# Mutating a minibinder against a HicB-like antitoxin

The target is a HicB-like antitoxin domain-containing protein from Pseudomonadota.

Target sequence: MKFDPEAYTITIRKEEIDDEILYVGRVAEFPNISVFEEDFETARNLVIDAIKTLKNIADETHSEFPHPYLATSNEFRERASSFS

Starting binder sequence: MDEKIEEIAAKKAKNREEAGELIWKIAEAYREIYYPDEPVVEVTVAPFRDENGEWSLISINGEPLLAVLIEEDDDGYLNLEAFPAEDYFAALQ

Backbone model:
């Protein structure tokens, strides 16, 4: 499977913390990734960079690397129907 | 579709990284238009594939709002087309 950091499910959440606006970036497939940035684009870019960094580490240590959750339309259709 | 979102979607991407950047610009533009004053808002982009190709589902606060189709043209550029998510799900029926 080809590595594609753009294939993961990314969430950017705007929050107000201590009277400061922060953008918190997270990835569904990597629950330990958290970035905290001052703007939307930077938070997204750092999440992508974090995924790439973890891939490099996994390659260097010959470790398995998580696959994206949404690989087929059947899985997505089942997930989407729970929203309606 | 909102004119700003259509302007972003009309840009051609040279590769998957650039297409991902444009999809996130669409998501933020949508958030700015419809959720401009929200103190807390959560934007999710979930890539997926179906029989028509590659898509990204844009959700805000857990609600699916846009489905963006990614298509490669004859010159190798990636083109984007944004649809209301409800139109995508209606077509699955």
């Amino acid at each position: 499977m080809k590595f594609d950091p753009e294939a993961y499910t990314i969430t950017i959440r705007k929050e107000e913390i201590d009277d400061e606006i922060l953008y918190v970036g997270r990835v569904a497939e990597f629950p330990n990734i958290s970035v905290f940035e001052e703007d939307f684009e930077t938070a997204r870019n750092l999440v992508i960079d974090a995924i790439k960094t973890l891939k490099n580490i996994a390659d260097e240590t010959h470790s398995e690397f998580p696959h994206p959750y949404l690989a087929t339309s059947n899985e997505f259709r089942e997930r989407a129907s729970s929203f309606s | 579709m909102d004119e700003k979102i259509e302007e972003i979607a009309a840009k051609k991407a040279k590769n998957r990284e650039e297409a991902g950047e444009l999809i996130w610009k669409i998501a933020e533009a949508y958030r700015e238009i419809y959720y401009p004053d929200e103190p807390v808002v959560e934007v999710t982009v979930a890539p997926f594939r179906d029989e028509n190709g590659e898509w990204s589902l844009i959700s805000i606060n857990g609600e699916p709002l846009l489905a963006v189709l990614i298509e490669e043209d004859d010159d190798g550029y990636l083109n984007l087309e944004a649809f209301p998510a409800e139109d995508y799900f209606a077509a699955l029926q």

All structures and binding changes described here are computed predictions, not measurements.

## Round 1

Binder arginine 31 to lysine gives a predicted gain in binding over the starting sequence. In helix 2, the arginine sits near the target's Lys14, another positive charge, whereas the lysine rests against target Phe40. Less repulsion or better packing may explain the gain. This variant becomes the parent sequence, the base for further mutations.

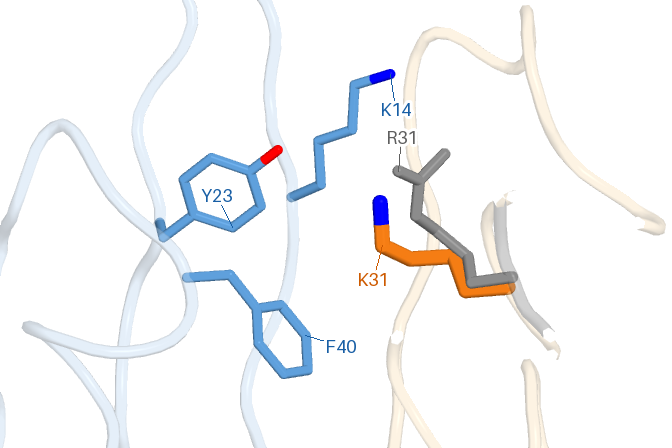
Arginine 31 to lysine, with the old side chain gray, the new one orange, and target Lys14, Tyr23 and Phe40 blue. Throughout, dashed lines are the polar contacts of just the one model drawn; some don't hold up in repeat predictions, and the text doesn't count them.

## Round 2

Binder alanine 46 to serine makes predicted binding no different. The alanine, in strand 1, lies against target Thr9, while serine only grazes target Thr9 and Phe76. Its hydroxyl appears to add nothing useful, and alanine stays.

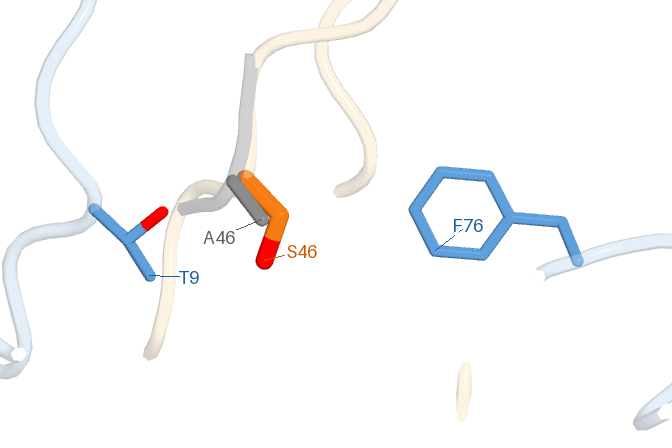
Alanine 46 to serine, beside target Thr9 and Phe76.

## Round 3

If binder proline 39 to histidine is introduced, the computed verdict is no change. This loop position loses its backbone hydrogen bond to target Glu16, and histidine only brushes that stretch of the target. The bond seems dispensable, and the parent sequence stands.

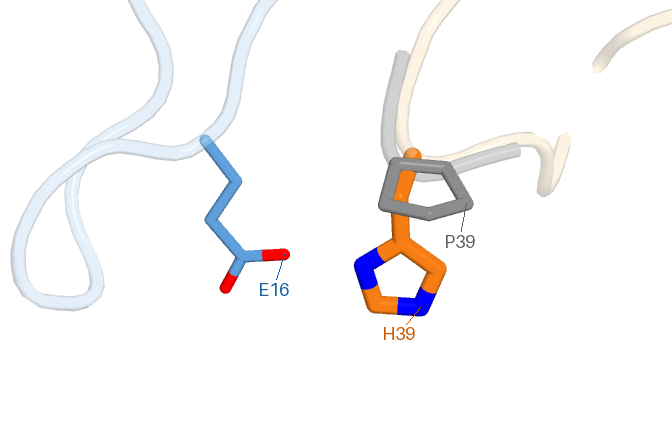
Proline 39 to histidine, near target Glu16.

## Round 4

Binder proline 39 to lysine and valine 40 to threonine are evaluated together, and the prediction is neutral. Lysine keeps the backbone bond to target Glu16 and also leans on that residue. Position 40 makes only glancing contact before and after. The pair is set aside.

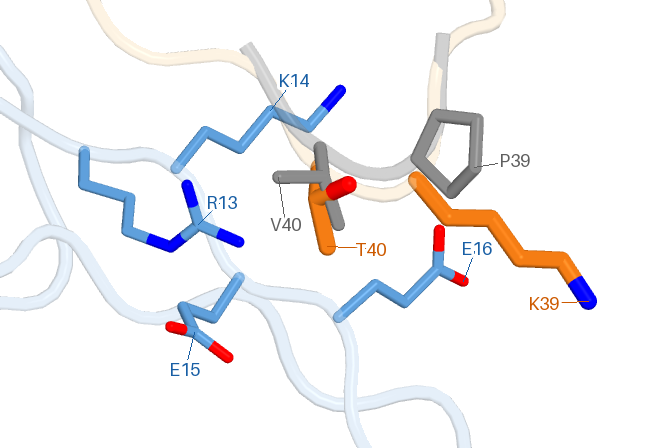
Proline 39 to lysine and valine 40 to threonine, along target Arg13 through Glu16.

## Round 5

For binder arginine 49 to glutamate, the modelled result is parity with the parent sequence. Arginine hardly reaches the target, while glutamate forms backbone hydrogen bonds with target Ala71 and Ser73. The contacts do not explain why these bring no gain. Arginine stays.

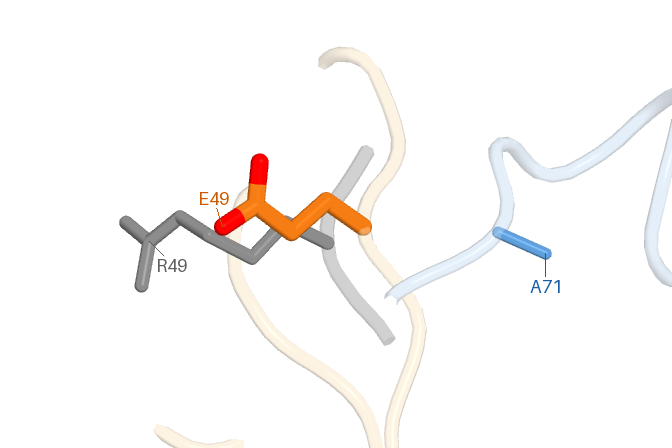
Arginine 49 to glutamate, beside target Ala71.

## Round 6

Together, binder tryptophan 24 to phenylalanine and proline 39 to lysine make predicted binding stronger. The smaller ring in helix 2 gives up target Ile12 but still meets target Ile10, Phe40 and Arg44. Binder Lys39 adds packing against target Glu16, and binder Lys31 gains a hydrogen bond to target Tyr23.

Phenylalanine may fit this largely nonpolar patch better, but neither mutation is tested alone, so the credit cannot be divided. Both enter the parent sequence.

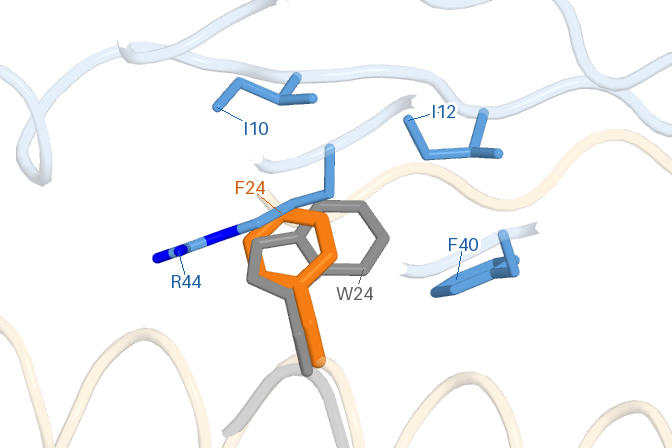
Tryptophan 24 to phenylalanine, among target Ile10, Ile12, Phe40 and Arg44.

## Round 7

With binder glutamate 28 to glutamine, the predicted verdict is no change. Both side chains reach from helix 2 to target Phe40, suggesting that their similar shape matters more than charge. Glutamate stays.

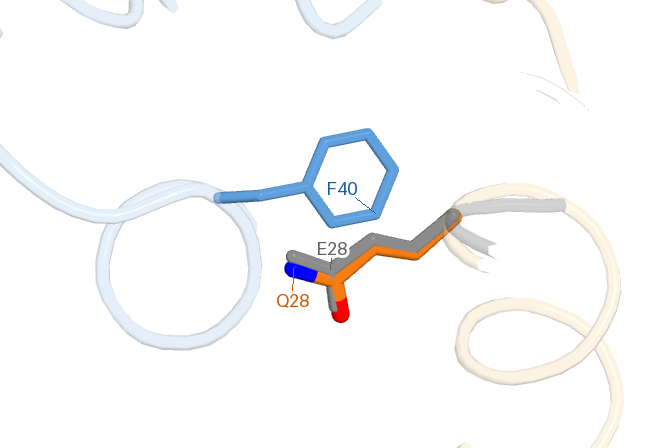
Glutamate 28 to glutamine, against target Phe40.

## Round 8

Binder lysine 39 to tyrosine is assessed, and the computed call is neutral. Tyrosine preserves both the backbone bond and the packing with target Glu16, so a ring apparently offers no advantage. Lysine stays.

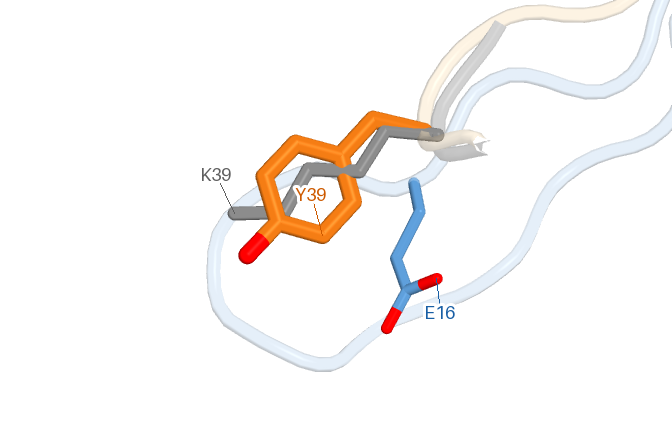
Lysine 39 to tyrosine, beside target Glu16.

## Round 9

Binder phenylalanine 24 to glutamine gives a predicted loss relative to the parent sequence. Glutamine still touches target Arg44 but leaves Ile10 and Phe40, probably because a polar amide replaces a hydrophobic ring poorly. The salt bridge from binder Lys25 to target Glu41 also disappears, as do contacts from binder helix 3 to target Arg77 and Ala80. Phenylalanine stays.

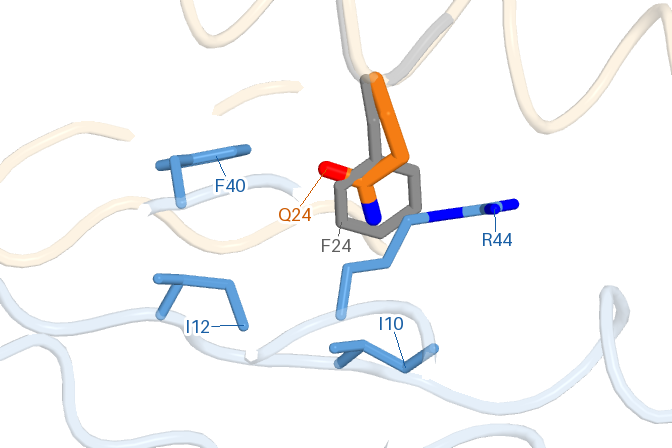
Phenylalanine 24 to glutamine, among target Ile10, Ile12, Phe40 and Arg44.

## Round 10

Binder valine 41 to glutamate makes modelled binding much weaker. The backbone bond from this strand 1 position to target Lys14 survives, but hydrogen bonds from binder Lys31 to target Tyr23 and binder Lys39 to target Glu16 vanish. Branched, nonpolar valine favors strand geometry, so glutamate may unsettle the surrounding structure. The mutation is dropped.

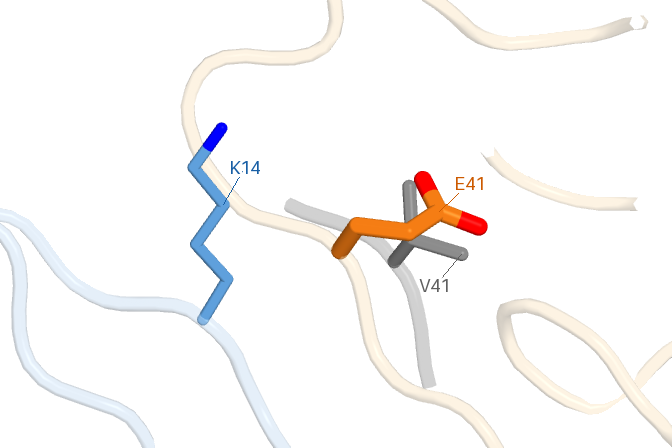
Valine 41 to glutamate, beside target Lys14.

## Round 11

If binder phenylalanine 24 to aspartate is introduced, the expected verdict is severe impairment. Aspartate forms a salt bridge with target Arg44, but loses target Ile10 and Phe40 and sits near the target's negative Glu6. The ion pair apparently cannot repay the lost hydrophobic contact and added repulsion. Phenylalanine stays.

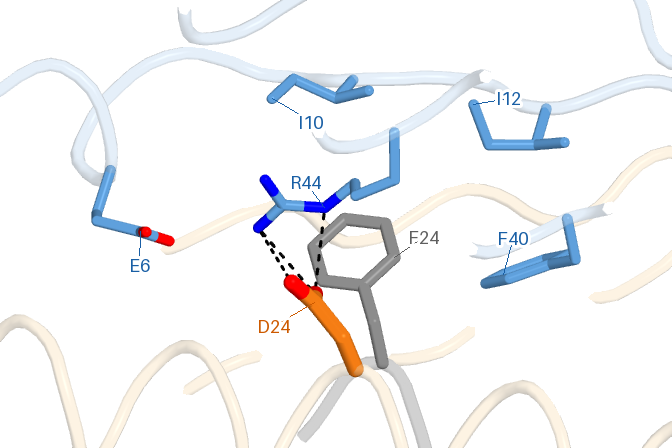
Phenylalanine 24 to aspartate, among target Glu6, Ile10, Ile12, Phe40 and Arg44.

## Round 12

Binder glutamate 17 to arginine and arginine 49 to alanine are evaluated together, and the predicted effect is neutral. Before and after, position 17 only skims target Glu6 and Arg44, and position 49 the region around target Ala71. Such marginal contact may explain the tolerance. Neither mutation is kept.

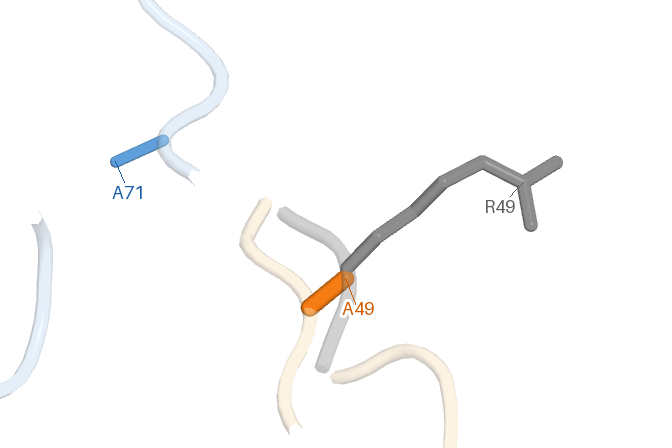
Arginine 49 to alanine, near target Ala71.

## Round 13

For binder glutamate 17 to aspartate with proline 47 to alanine, the computed result is a large loss. Position 17, previously peripheral, now puts negative charge close to target Glu6. Proline fits against target Ala7 and Tyr8, whereas alanine reaches only Ala7. Binder Lys31 also loses target Tyr23, and binder Leu92 loses target Arg77. Repulsion, reduced packing or a looser backbone could each contribute, so neither mutation can be singled out. Both are dropped.

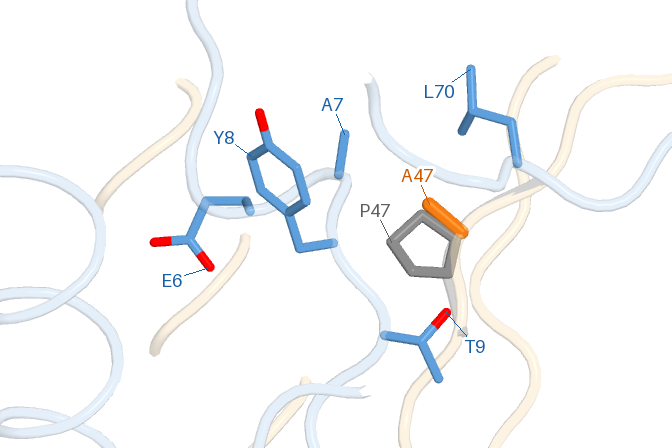
Proline 47 to alanine, near target Glu6, Ala7, Tyr8, Thr9 and Leu70.

## Round 14

Binder phenylalanine 89 to isoleucine makes predicted binding far weaker. From helix 3, the ring contacts target Phe76 and Ala80. Isoleucine retains only Ala80, and the binder docks differently. Hydrophobicity alone seems insufficient without the ring's reach and flat face, though the shifted placement makes this reading uncertain. Phenylalanine stays.

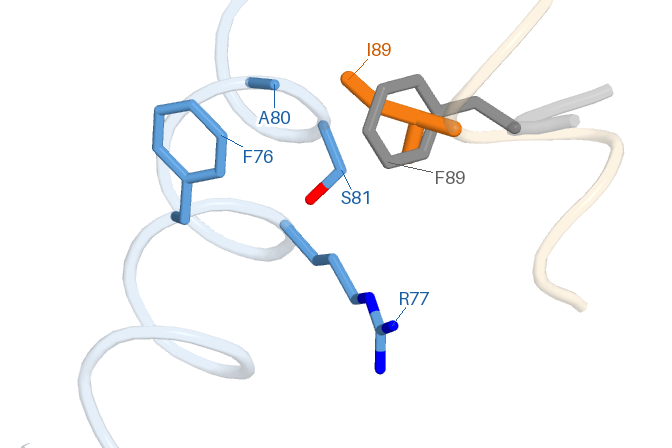
Phenylalanine 89 to isoleucine, beside target Phe76, Arg77, Ala80 and Ser81.

## Round 15

With binder leucine 57 to methionine, the modelled verdict is improvement. Both side chains meet target Phe76 from strand 2, but now binder Ala46 and Pro64 also contact that ring, and binder Glu63 reaches target Phe83. Flexible, unbranched methionine may let its neighbors settle closer to the target helix. It joins the parent sequence.

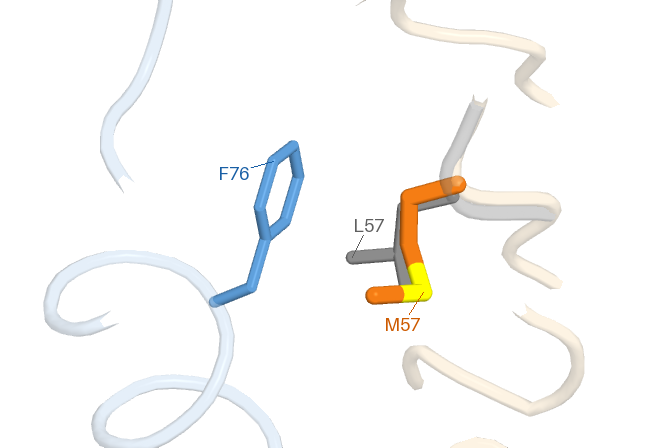
Leucine 57 to methionine, against target Phe76.

## Round 16

Binder alanine 27 to valine is assessed, and the prediction is strongly unfavorable. Alanine scarcely reaches target Phe40, while valine presses against it. Binder Lys39 trades its backbone bond with target Glu16 for a salt bridge, binder Lys25 loses target Glu41, and binder Ala46 loses target Thr9. The extra bulk in helix 2 may wedge the surfaces out of alignment. Alanine stays.

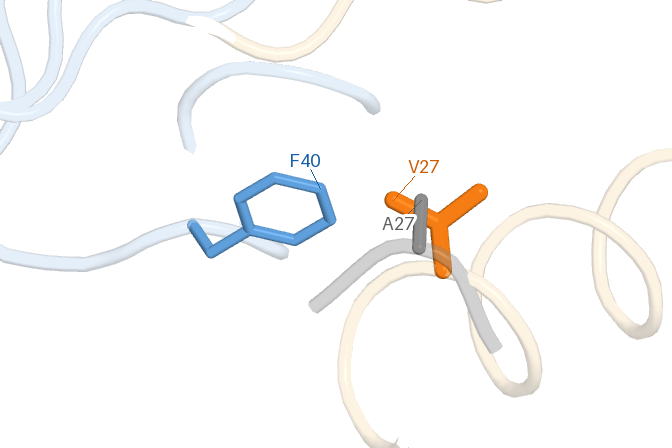
Alanine 27 to valine, against target Phe40.

## Round 17

Binder lysine 39 to aspartate yields predicted parity with the parent sequence. Aspartate loses the backbone bond and packing with target Glu16 and brings a like charge near it. That this costs so little suggests the loop position contributes little. Lysine stays.

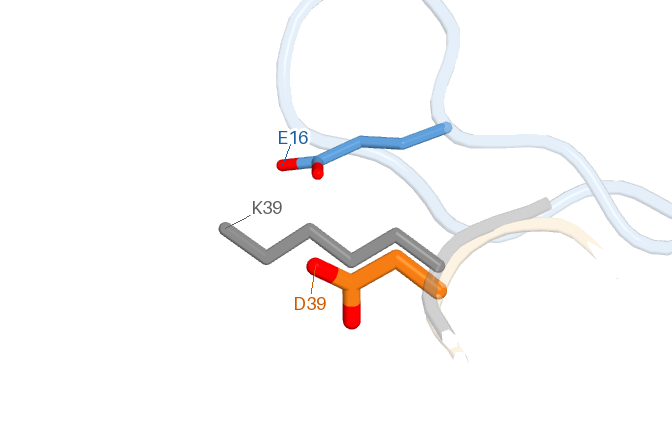
Lysine 39 to aspartate, near target Glu16.

## The resulting design

The best design is the parent sequence from round 15, predicted to bind far better than the start. It carries arginine 31 to lysine, tryptophan 24 to phenylalanine, proline 39 to lysine and leucine 57 to methionine.

Final sequence: MDEKIEEIAAKKAKNREEAGELIFKIAEAYKEIYYPDEKVVEVTVAPFRDENGEWSMISINGEPLLAVLIEEDDDGYLNLEAFPAEDYFAALQ

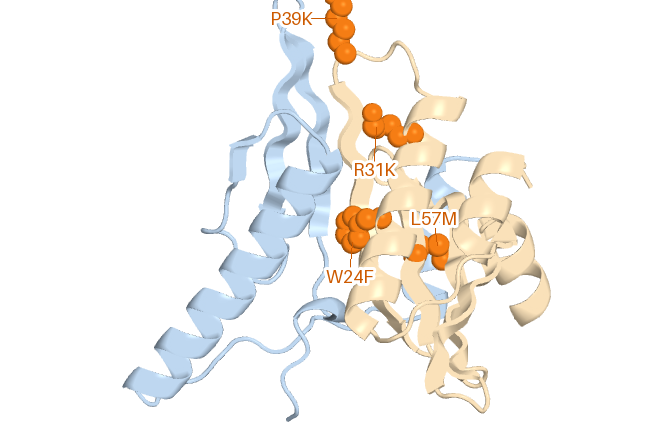
The final complex, with the target pale blue, the binder pale orange and side chains that differ from the start as orange spheres.

## What this target wants

The predictions favor a binder strand that pairs with the target's, joining the backbones of binder Val41, Val43 and Val45 to target Lys14, Ile12 and Ile10. Side chains still matter here, with valine strongly preferred over glutamate at binder position 41.

Around target Phe40, the predictions favor an aromatic ring at binder position 24, a small alanine at 27 and lysine over arginine at 31, although that lysine still lies near target Lys14 in the final model. Around target Phe76, they favor flexible methionine at binder position 57 and aromatic phenylalanine at 89.

Binder positions 39 and 49 appear tolerant of varied chemistry. The binder changes to avoid are polar or acidic residues at 24, added bulk at 27, glutamate at 41, loss of the ring at 89, and aspartate 17 combined with alanine 47. In these models, preserving the fit around both target rings appears to count for more than adding an isolated hydrogen bond or salt bridge.